Substitutions at the interface of a 75-residue minibinder for eukaryotic translation elongation factor 1 epsilon-1

The target is eukaryotic translation elongation factor 1 epsilon-1 from Petromyzontidae, the lamprey family.

Target sequence: MESRVEELRSLQRLVGGPAAPLERQAERGVPVLHVGDGSSVVGLVSSACHVVRASGQLQLLGLDAGDRAVVQQWAEYAVALEQGNKDSLKTALRELNDYLADRVFIVGNYLTLADILLYHRLHPVLAALGVQEREQHVNVCRWFDNVQRWPRVRQHLPMLVILRNKIYS

Starting binder sequence: MLTPFEKRIAKMERFYEENGGDPIEFMIQMLRDRIEDFEEELADGSTSEEAREILRSEVAFFRRQLRRVERARRR

Computed backbone of the complex, before any changes:
Amino acid sequence: MESRVEELRSLQRLVGGPAAPLERQAERGVPVLHVGDGSSVVGLVSSACHVVRASGQLQLLGLDAGDRAVVQQWAEYAVALEQGNKDSLKTALRELNDYLADRVFIVGNYLTLADILLYHRLHPVLAALGVQEREQHVNVCRWFDNVQRWPRVRQHLPMLVILRNKIYS
Amino acid sequence: MLTPFEKRIAKMERFYEENGGDPIEFMIQMLRDRIEDFEEELADGSTSEEAREILRSEVAFFRRQLRRVERARRR
Repeated sequence: MESRVEELRSLQRLVGGPAAPLERQAERGVPVLHVGDGSSVVGLVSSACHVVRASGQLQLLGLDAGDRAVVQQWAEYAVALEQGNKDSLKTALRELNDYLADRVFIVGNYLTLADILLYHRLHPVLAALGVQEREQHVNVCRWFDNVQRWPRVRQHLPMLVILRNKIYS
Repeated sequence: MLTPFEKRIAKMERFYEENGGDPIEFMIQMLRDRIEDFEEELADGSTSEEAREILRSEVAFFRRQLRRVERARRR
């Protein structure tokens, strides 16, 4: 199972910026990012945003104020998925599948932090689904396959095989 | 030897590096690469008719998205 610190380290490698030190708060497992001025950033979403800003790849946060707000909302949604039960997860998959019916990426026409954080949350979920369950969420599977193929996104996570031409074999 | 998937990833990485991280140019190339991949699967004689119908639907999806992105860029 991927830790939030490992996830943030993967993000640092993806964006190629300064590799600020990362630690896990002992009692709650919340990541802590130590910035160069002696201060620190606590939490997955806050740390991920700082990592992206430090790299200069600001498009990952959204290209304008409207997109930036939506990216932030989806980032919190992704974190909330970890706290849900199986019923809320099943509902989220259905809602995501509907939302992604005519979208390549979660926000706008380009990859953002929303895609990256959701990818990490949905990796174990999709890995556990059978073929018939994946067929019920075709748009999520298409989105996931595109995101995992984006350079440096997948890294240490195993590639999930999503092949449409072999649905029942 | 690189698998077809690994060759695709290497091509996407080179494209990203050469274009200075322009996400719109990279998205266009990704859409074209996915269309090419699915059309190769459609041409494969071993692909079942059930899979072909799904592949045609996916090609239509990616072609529609590519047209939208290309129109937006010309504005």

Every structure and every effect described here was computed by a structure prediction model, the effects from its score for the interface, and none has been confirmed by experiment.

When I9→L and R64→Q were put into the starting binder, the first template, predicted affinity for the target fell sharply. I9, on the binder's first helix, had packed against the target's R149; L9 made only slight contact with R149, W150 and P151. R64, on the third helix, had formed a salt bridge with the target's D102, and Q64 made no steady contact. The neighboring Q65 also lost its hydrogen bond to D102. Glutamine carries no charge to pair with an acid, which may explain part of the fall, though the two substitutions were not separated. The template stayed as it was.

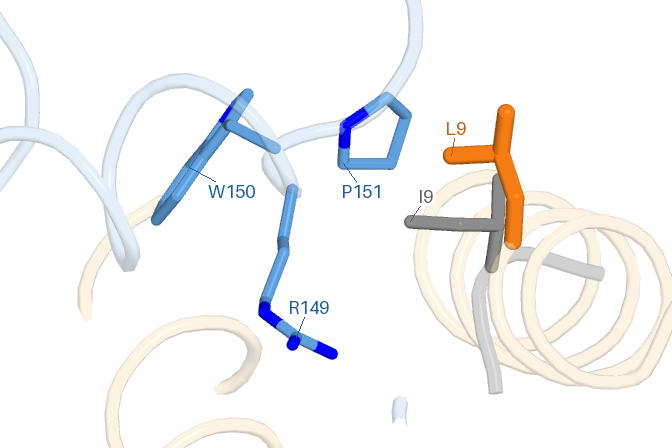
I9→L, with the old side chain in gray, the new one in orange and the target's R149, W150 and P151 in blue. In every panel, a dashed line is a polar contact in that particular model; the text follows the consensus of the predictions, so the two can differ.

The next design carried P23→G and F26→I, both on the binder's second helix, and was predicted to gain affinity for the target. P23 had packed against the target's Q59 and Y110, while G23 only brushed W150. I26 kept the packing of F26 against W150 and P151. The binder also shifted on the target: F5 and I9 left R149, while R8 formed a salt bridge with D67 and K11 packed against L63. Those new contacts may have contributed, but the direct changes at 23 and 26 do not account for the gain. This design became the template.

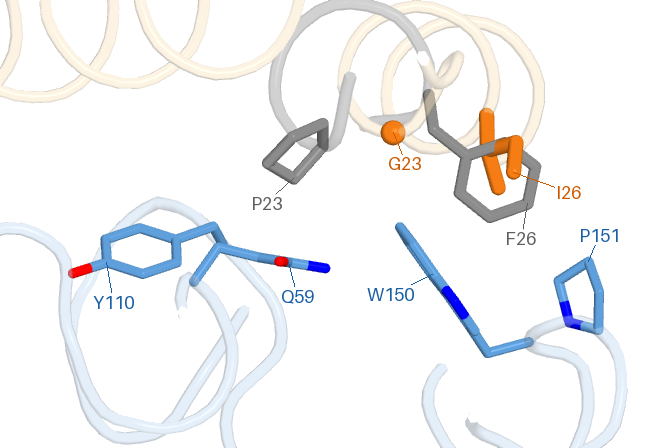
P23→G and F26→I, with the target's Q59, Y110, W150 and P151.

In the variant with E13→L and M27→A, the modelled interaction with the target was preserved at about the same strength. E13, on the first helix, had no steady contact in this template, and L13 only grazed the target's P151 and R152. On the second helix, A27 still packed against F105 and W150, as M27 had. The pose moved again, costing the R8 salt bridge with D67 but bringing M12 against P151. The retained packing at 27 suggests that a smaller nonpolar side chain could still serve there. With no clear gain, the template was kept.

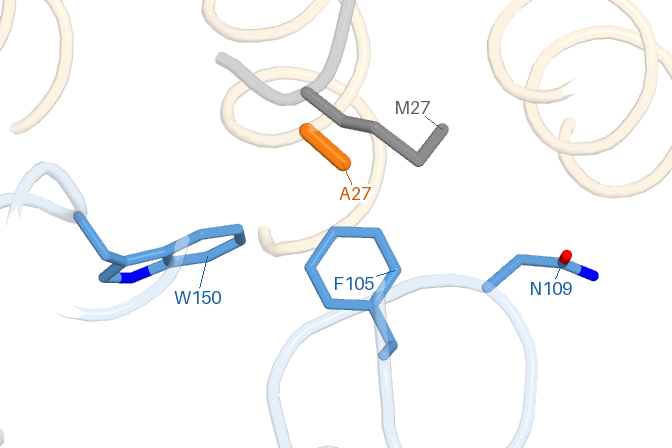
M27→A, with the target's F105, N109 and W150.

With M30→L, F38→Y and L55→M, the binder appeared in the prediction to bind the target more tightly. On the second helix, M30 had packed against the target's N146, whereas L30 packed against F105 and R149. Y38 made no steady contact, and neither did M55 on the third helix, where L55 had packed against R164. The pose shifted so that F5 and I9 again packed against R149, while the salt bridge from R8 to D67 was lost. Leucine's nonpolar side chain suits a neighbor like F105, a plausible part of the gain, but the three substitutions were not tested apart. All three were carried forward in the new template.

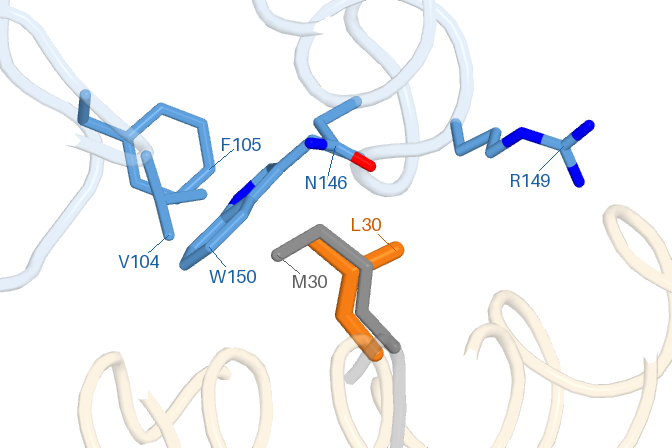
M30→L, with the target's V104, F105, N146, R149 and W150.

When G23→E, S48→Q and E58→D were put into the binder, predicted affinity for the target held about level. E23 gained a hydrogen bond to the target's Q59 and packed against Q59 and W150. Q48, in a loop, packed against I167. On the third helix, D58 kept the salt bridge with R142 but lost the one E58 had made with R164, perhaps because aspartate is shorter. Elsewhere, I24 lost its packing against Y110 and L30 its packing against F105. New contacts were thus offset by losses, and the template did not change.

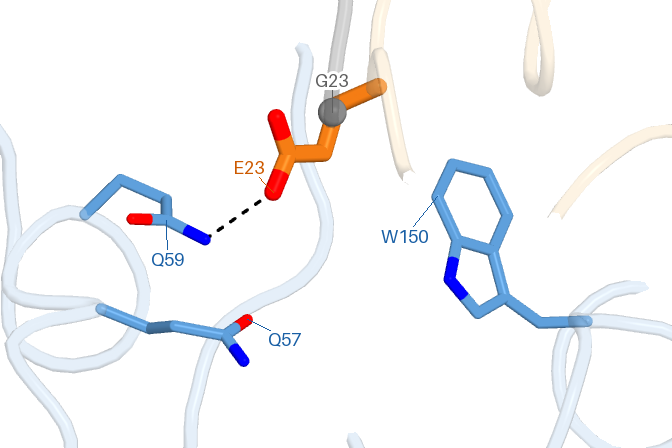
G23→E, with the target's Q57, Q59 and W150.

The variant with E13→L, Y16→G and R34→W was predicted to lose a great deal of affinity for the target. In this template, E13 packed against the target's P151 and bonded to R152 through both a salt bridge and a hydrogen bond to its backbone. Y16 packed against P151 and R152. R34, on the second helix, formed a salt bridge with D145 and a hydrogen bond to N146, and packed against R149 despite their like charges. The model gave no reliable placement for the variant, so its new contacts cannot be read. Tryptophan cannot replace arginine's charge beside D145, one possible reason among three joint changes. The substitutions were dropped.

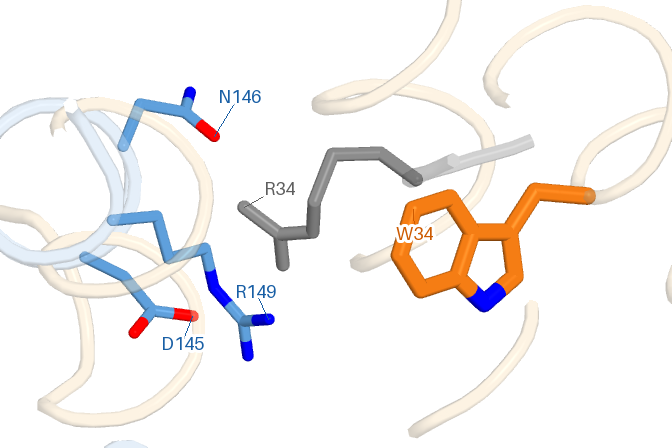
R34→W, laid onto the earlier design's pose, with the target's D145, N146 and R149.

In the variant with I54→N, F61→Y and F62→W, all on the third helix, the modelled interaction with the target was weakened severely. I54 had only lightly touched the target's R164. F61 had packed against D102, V104 and R142, and F62 against R142 and N146. No dependable pose emerged for the variant, so the prediction does not show which contacts failed. The larger tryptophan may have fitted poorly at 62, but the three changes cannot be told apart. The template remained in place.

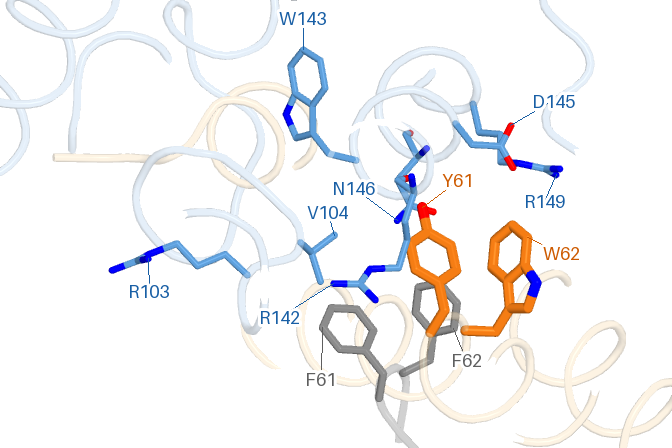
F61→Y and F62→W, laid onto the earlier design's pose, with the target's R103, V104, R142, W143, D145, N146 and R149.

With I26→V, L30→I and R34→K, all on the second helix, the binder appeared in the prediction to bind the target far less tightly. I26 had packed against the target's W150 and P151, and L30 against F105 and R149. R34 had held D145 and N146 through its salt bridge and hydrogen bond. The variant's pose was too uncertain to show what replaced these contacts. Lysine keeps the positive charge, so loss of charge cannot be the explanation at 34 here, and the cause stays open among the three. None was kept.

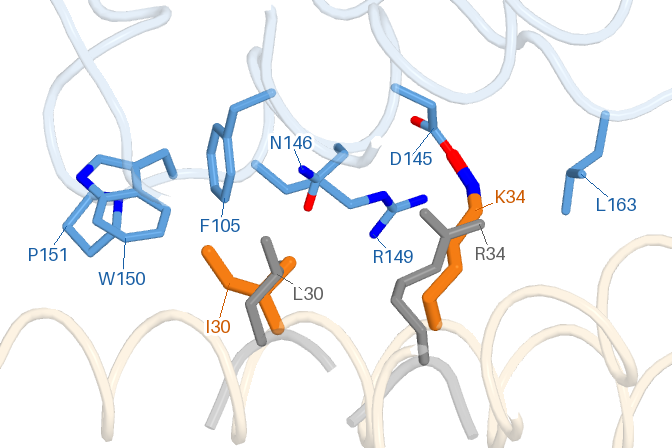
L30→I and R34→K, with the target's F105, D145, N146, R149, W150, P151 and L163.

When Y16→G and R34→W were put into the binder, leaving E13 in place, predicted affinity for the target fell steeply. The template's Y16 had packed against the target's P151 and R152, and its R34 had engaged D145, N146 and R149. Again the model could not place the variant with confidence. Since the earlier design with these two substitutions also carried E13→L, this one shows that the change at 13 was not needed for a large predicted loss. Glycine has no side chain with which to replace tyrosine's packing, but the shares of 16 and 34 remain unresolved. The template stood.

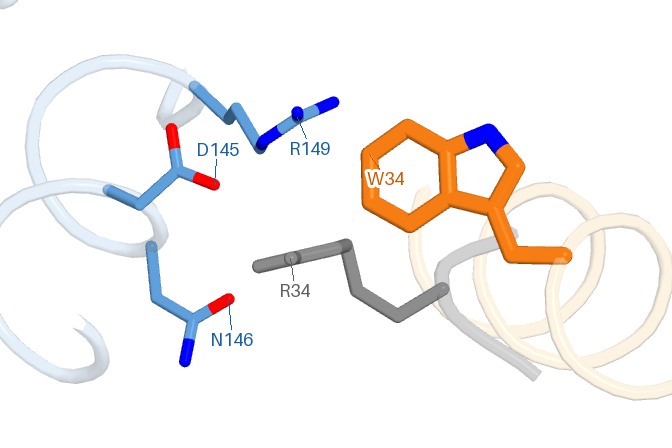
R34→W, laid onto the earlier design's pose, with the target's D145, N146 and R149.

The variant with I26→M, E50→R and Q65→H was predicted to keep roughly the affinity of the template. M26 packed against the target's W150 and P151, just as I26 had. R50 on the third helix, like E50, made no steady contact. H65 preserved the hydrogen bonds of Q65 to D102, including one to its backbone, and added packing against R103. Against that, M27 lost its packing on W150, and R68 its hydrogen bond to the backbone of D102. Histidine can form hydrogen bonds as glutamine does, which fits the level result. The substitutions were not carried forward.

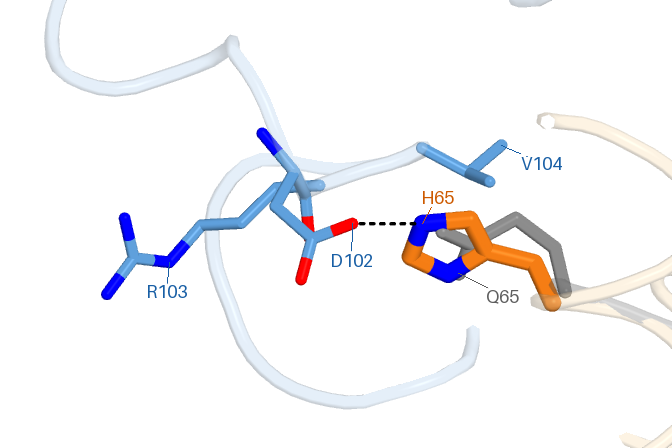
Q65→H, with the target's D102, R103 and V104.

In the variant with D37→E, F62→Y and V69→A, the modelled interaction with the target was strengthened. D37, on the second helix, had only skimmed the target's R149, while E37 formed a salt bridge with it. On the third helix, Y62 kept the packing of F62 against R142 and N146 and added a hydrogen bond to N146. A69 gave up the packing of V69 against N109, and E13 lost its salt bridge with R152. Glutamate's extra length and tyrosine's hydroxyl offer a likely explanation, although their effects were not isolated. All three substitutions entered the template.

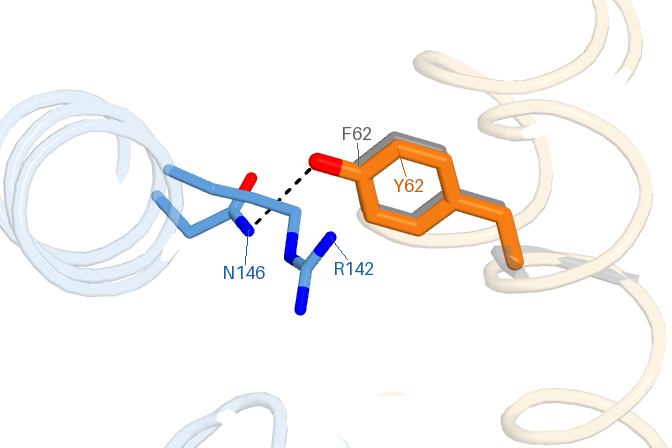
F62→Y, with the target's R142 and N146.

With Y16→L, E41→S and I54→Y, the binder appeared in the prediction to bind the target less tightly, by a clear but not extreme margin. L16 packed against the target's W150 and P151, losing the contact Y16 had made with R152. On the second helix, S41 lost the hydrogen bond that E41 had made to N165. Y54, on the third helix, gained packing against R164 and N165, where I54 had made only light contact. Serine's side chain is shorter than glutamate's, which may explain the lost bond at 41. The template was unchanged.

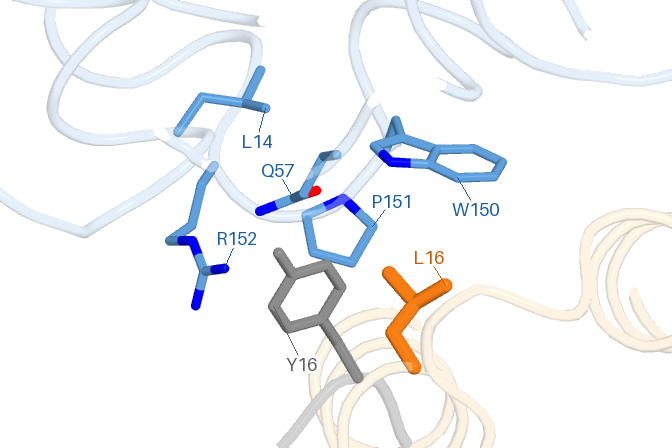
Y16→L, with the target's L14, Q57, W150, P151 and R152.

When E13→Q, Y16→R and E37→F were put into the binder, predicted affinity for the target dropped by a large amount. E13 had packed against the target's P151 and made a hydrogen bond to the backbone of R152, and Y16 had packed against both residues. E37 had formed its salt bridge with R149. The variant had no trustworthy pose from which to read new contacts. Phenylalanine has no charge to offer R149, and arginine at 16 places a positive charge near R152, so unfavorable charge changes are a reasonable suspicion. The design was set aside.

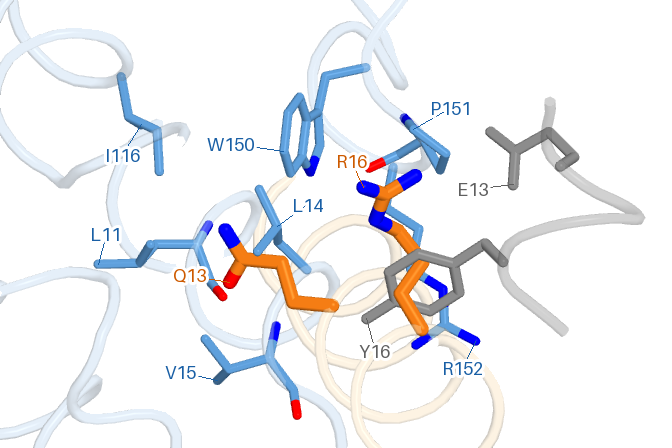
E13→Q and Y16→R, laid onto the earlier design's pose, with the target's L11, L14, V15, I116, W150, P151 and R152.

The variant with L30→F and R34→K was predicted to lose much of its affinity for the target. L30 had packed against the target's F105, N146 and R149; F30 packed against N146 and W150 instead. K34 barely reached N146, and the salt bridge of R34 with D145 and its packing against R149 were gone. The pose also shifted, with F5 leaving M159 and M12 leaving P151. Lysine has the right charge but fewer groups for hydrogen bonding than arginine, which may matter at 34, though F30 could share the blame. The template was retained.

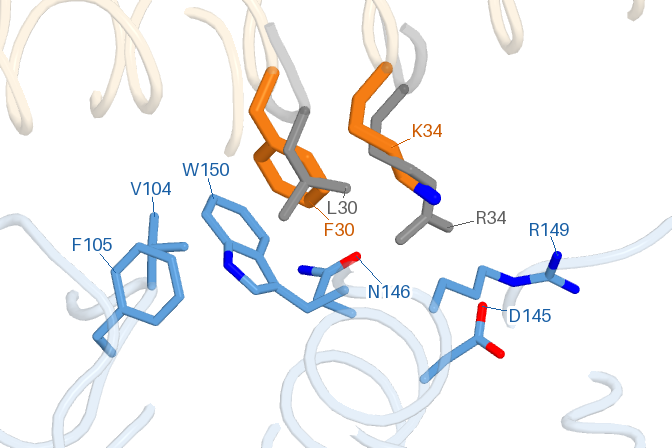
L30→F and R34→K, with the target's V104, F105, D145, N146, R149 and W150.

In the variant with R34→A, E41→H and R64→Y, the modelled interaction with the target was weakened greatly. R34 had bridged to the target's D145 and bonded to N146, E41 had made a hydrogen bond to N165, and R64 had paired with D102. The replacements had no reliably predicted positions. Alanine and tyrosine cannot supply the positive charges lost opposite D145 and D102, a likely contributor, but the three changes were made together. The template carried on unaltered.

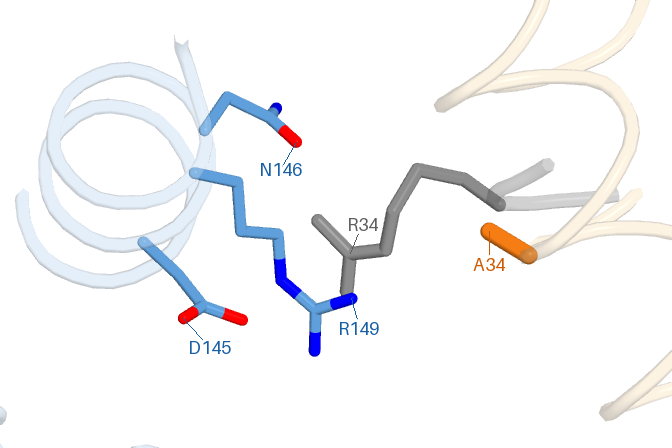
R34→A, laid onto the earlier design's pose, with the target's D145, N146 and R149.

With R34→W, E50→R and Q65→N, the binder appeared in the prediction to bind the target much less tightly. Here W34 could be placed: it packed against the target's D145, N146 and R149 and kept a hydrogen bond to N146, but the salt bridge with D145 was absent. R50 packed against Y168. N65 still packed against V104 but lost both hydrogen bonds to D102, perhaps because asparagine is shorter than glutamine. L30 also left F105 and N146. These losses fit the fall without assigning it to one position, and the template was kept.

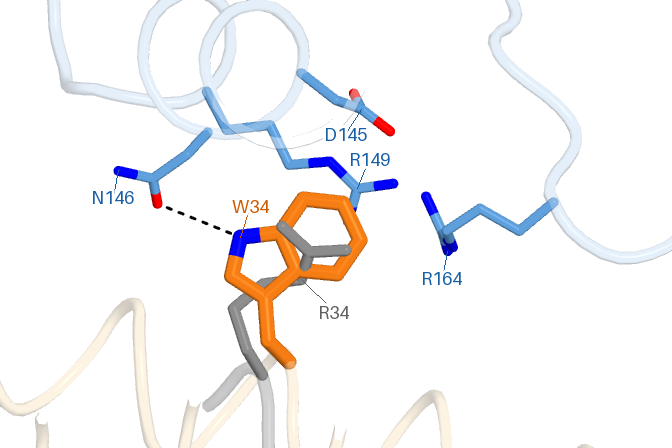
R34→W, with the target's D145, N146, R149 and R164.

When E13→V, G23→L and R68→P were put into the binder, predicted affinity for the target fell heavily. V13 lost the contacts of E13 with the target's P151 and R152, and L23 only touched Q59 and W150 lightly, much as G23 had. P68 lost the salt bridge and backbone hydrogen bond that R68 had made with D102. The pose shifted, and F5 and I9 came away from R149. Proline is uncharged and tends to disrupt helices, so it is a plausible source of trouble, though not an isolated one. The template was not replaced.

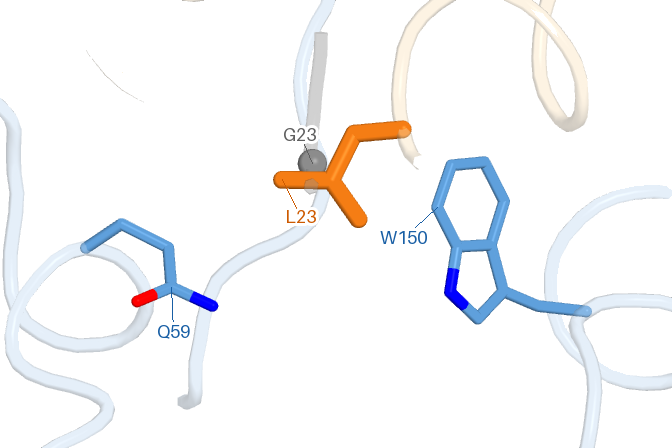
G23→L, with the target's Q59 and W150.

The best design overall was therefore the starting binder with P23→G, F26→I, M30→L, D37→E, F38→Y, L55→M, F62→Y and V69→A, predicted to bind far more strongly than the start.

Final binder sequence: MLTPFEKRIAKMERFYEENGGDGIEIMIQLLRDRIEEYEEELADGSTSEEAREIMRSEVAFYRRQLRRAERARRR

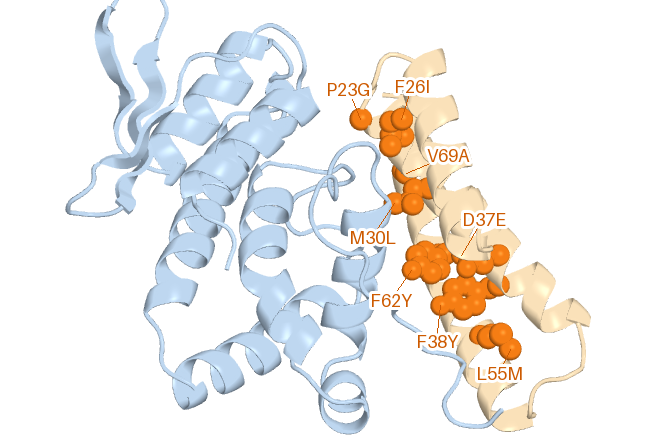
The whole final complex, with the target in pale blue, the binder in pale orange and the side chains that differ from the start as orange spheres.

What this target wants, according to the predictions, is a binder that matches its charges around a nonpolar center. At the target's D102, they favor arginine at binder positions 64 and 68, with a hydrogen-bonding side chain at 65 long enough to reach. Histidine held the level there, while asparagine lost the bonds in a design that fared far worse.

Beside D145, N146 and R149, arginine at 34 is the most consistent preference. Tryptophan, lysine and alanine all appeared in designs with large predicted losses, always alongside other changes, so positive charge alone does not seem sufficient. Glutamate at 37 suits R149, and an acid at 58 suits R142, with glutamate also reaching R164.

Nonpolar side chains belong at 26, 27 and 30, facing F105, W150 and P151. Isoleucine and methionine both served at 26, and alanine was tolerated at 27 in an earlier template. Leucine is favored at 30, since isoleucine and phenylalanine came only in much weaker designs, again with other changes. At 16, tyrosine against P151 and R152 is favored over glycine, leucine or arginine. At 61, phenylalanine packs well, and at 62, tyrosine adds a hydrogen bond to N146.

The choices to avoid are those that remove positive charge facing D102 or D145, put a nonpolar side chain at 37 facing R149, or place proline at 68. Position 13 is less settled: leucine was neutral when E13 had no steady contact, and later replacements came only in mixed designs. Because most substitutions were tested in groups, these are preferences to test one at a time, not established rules.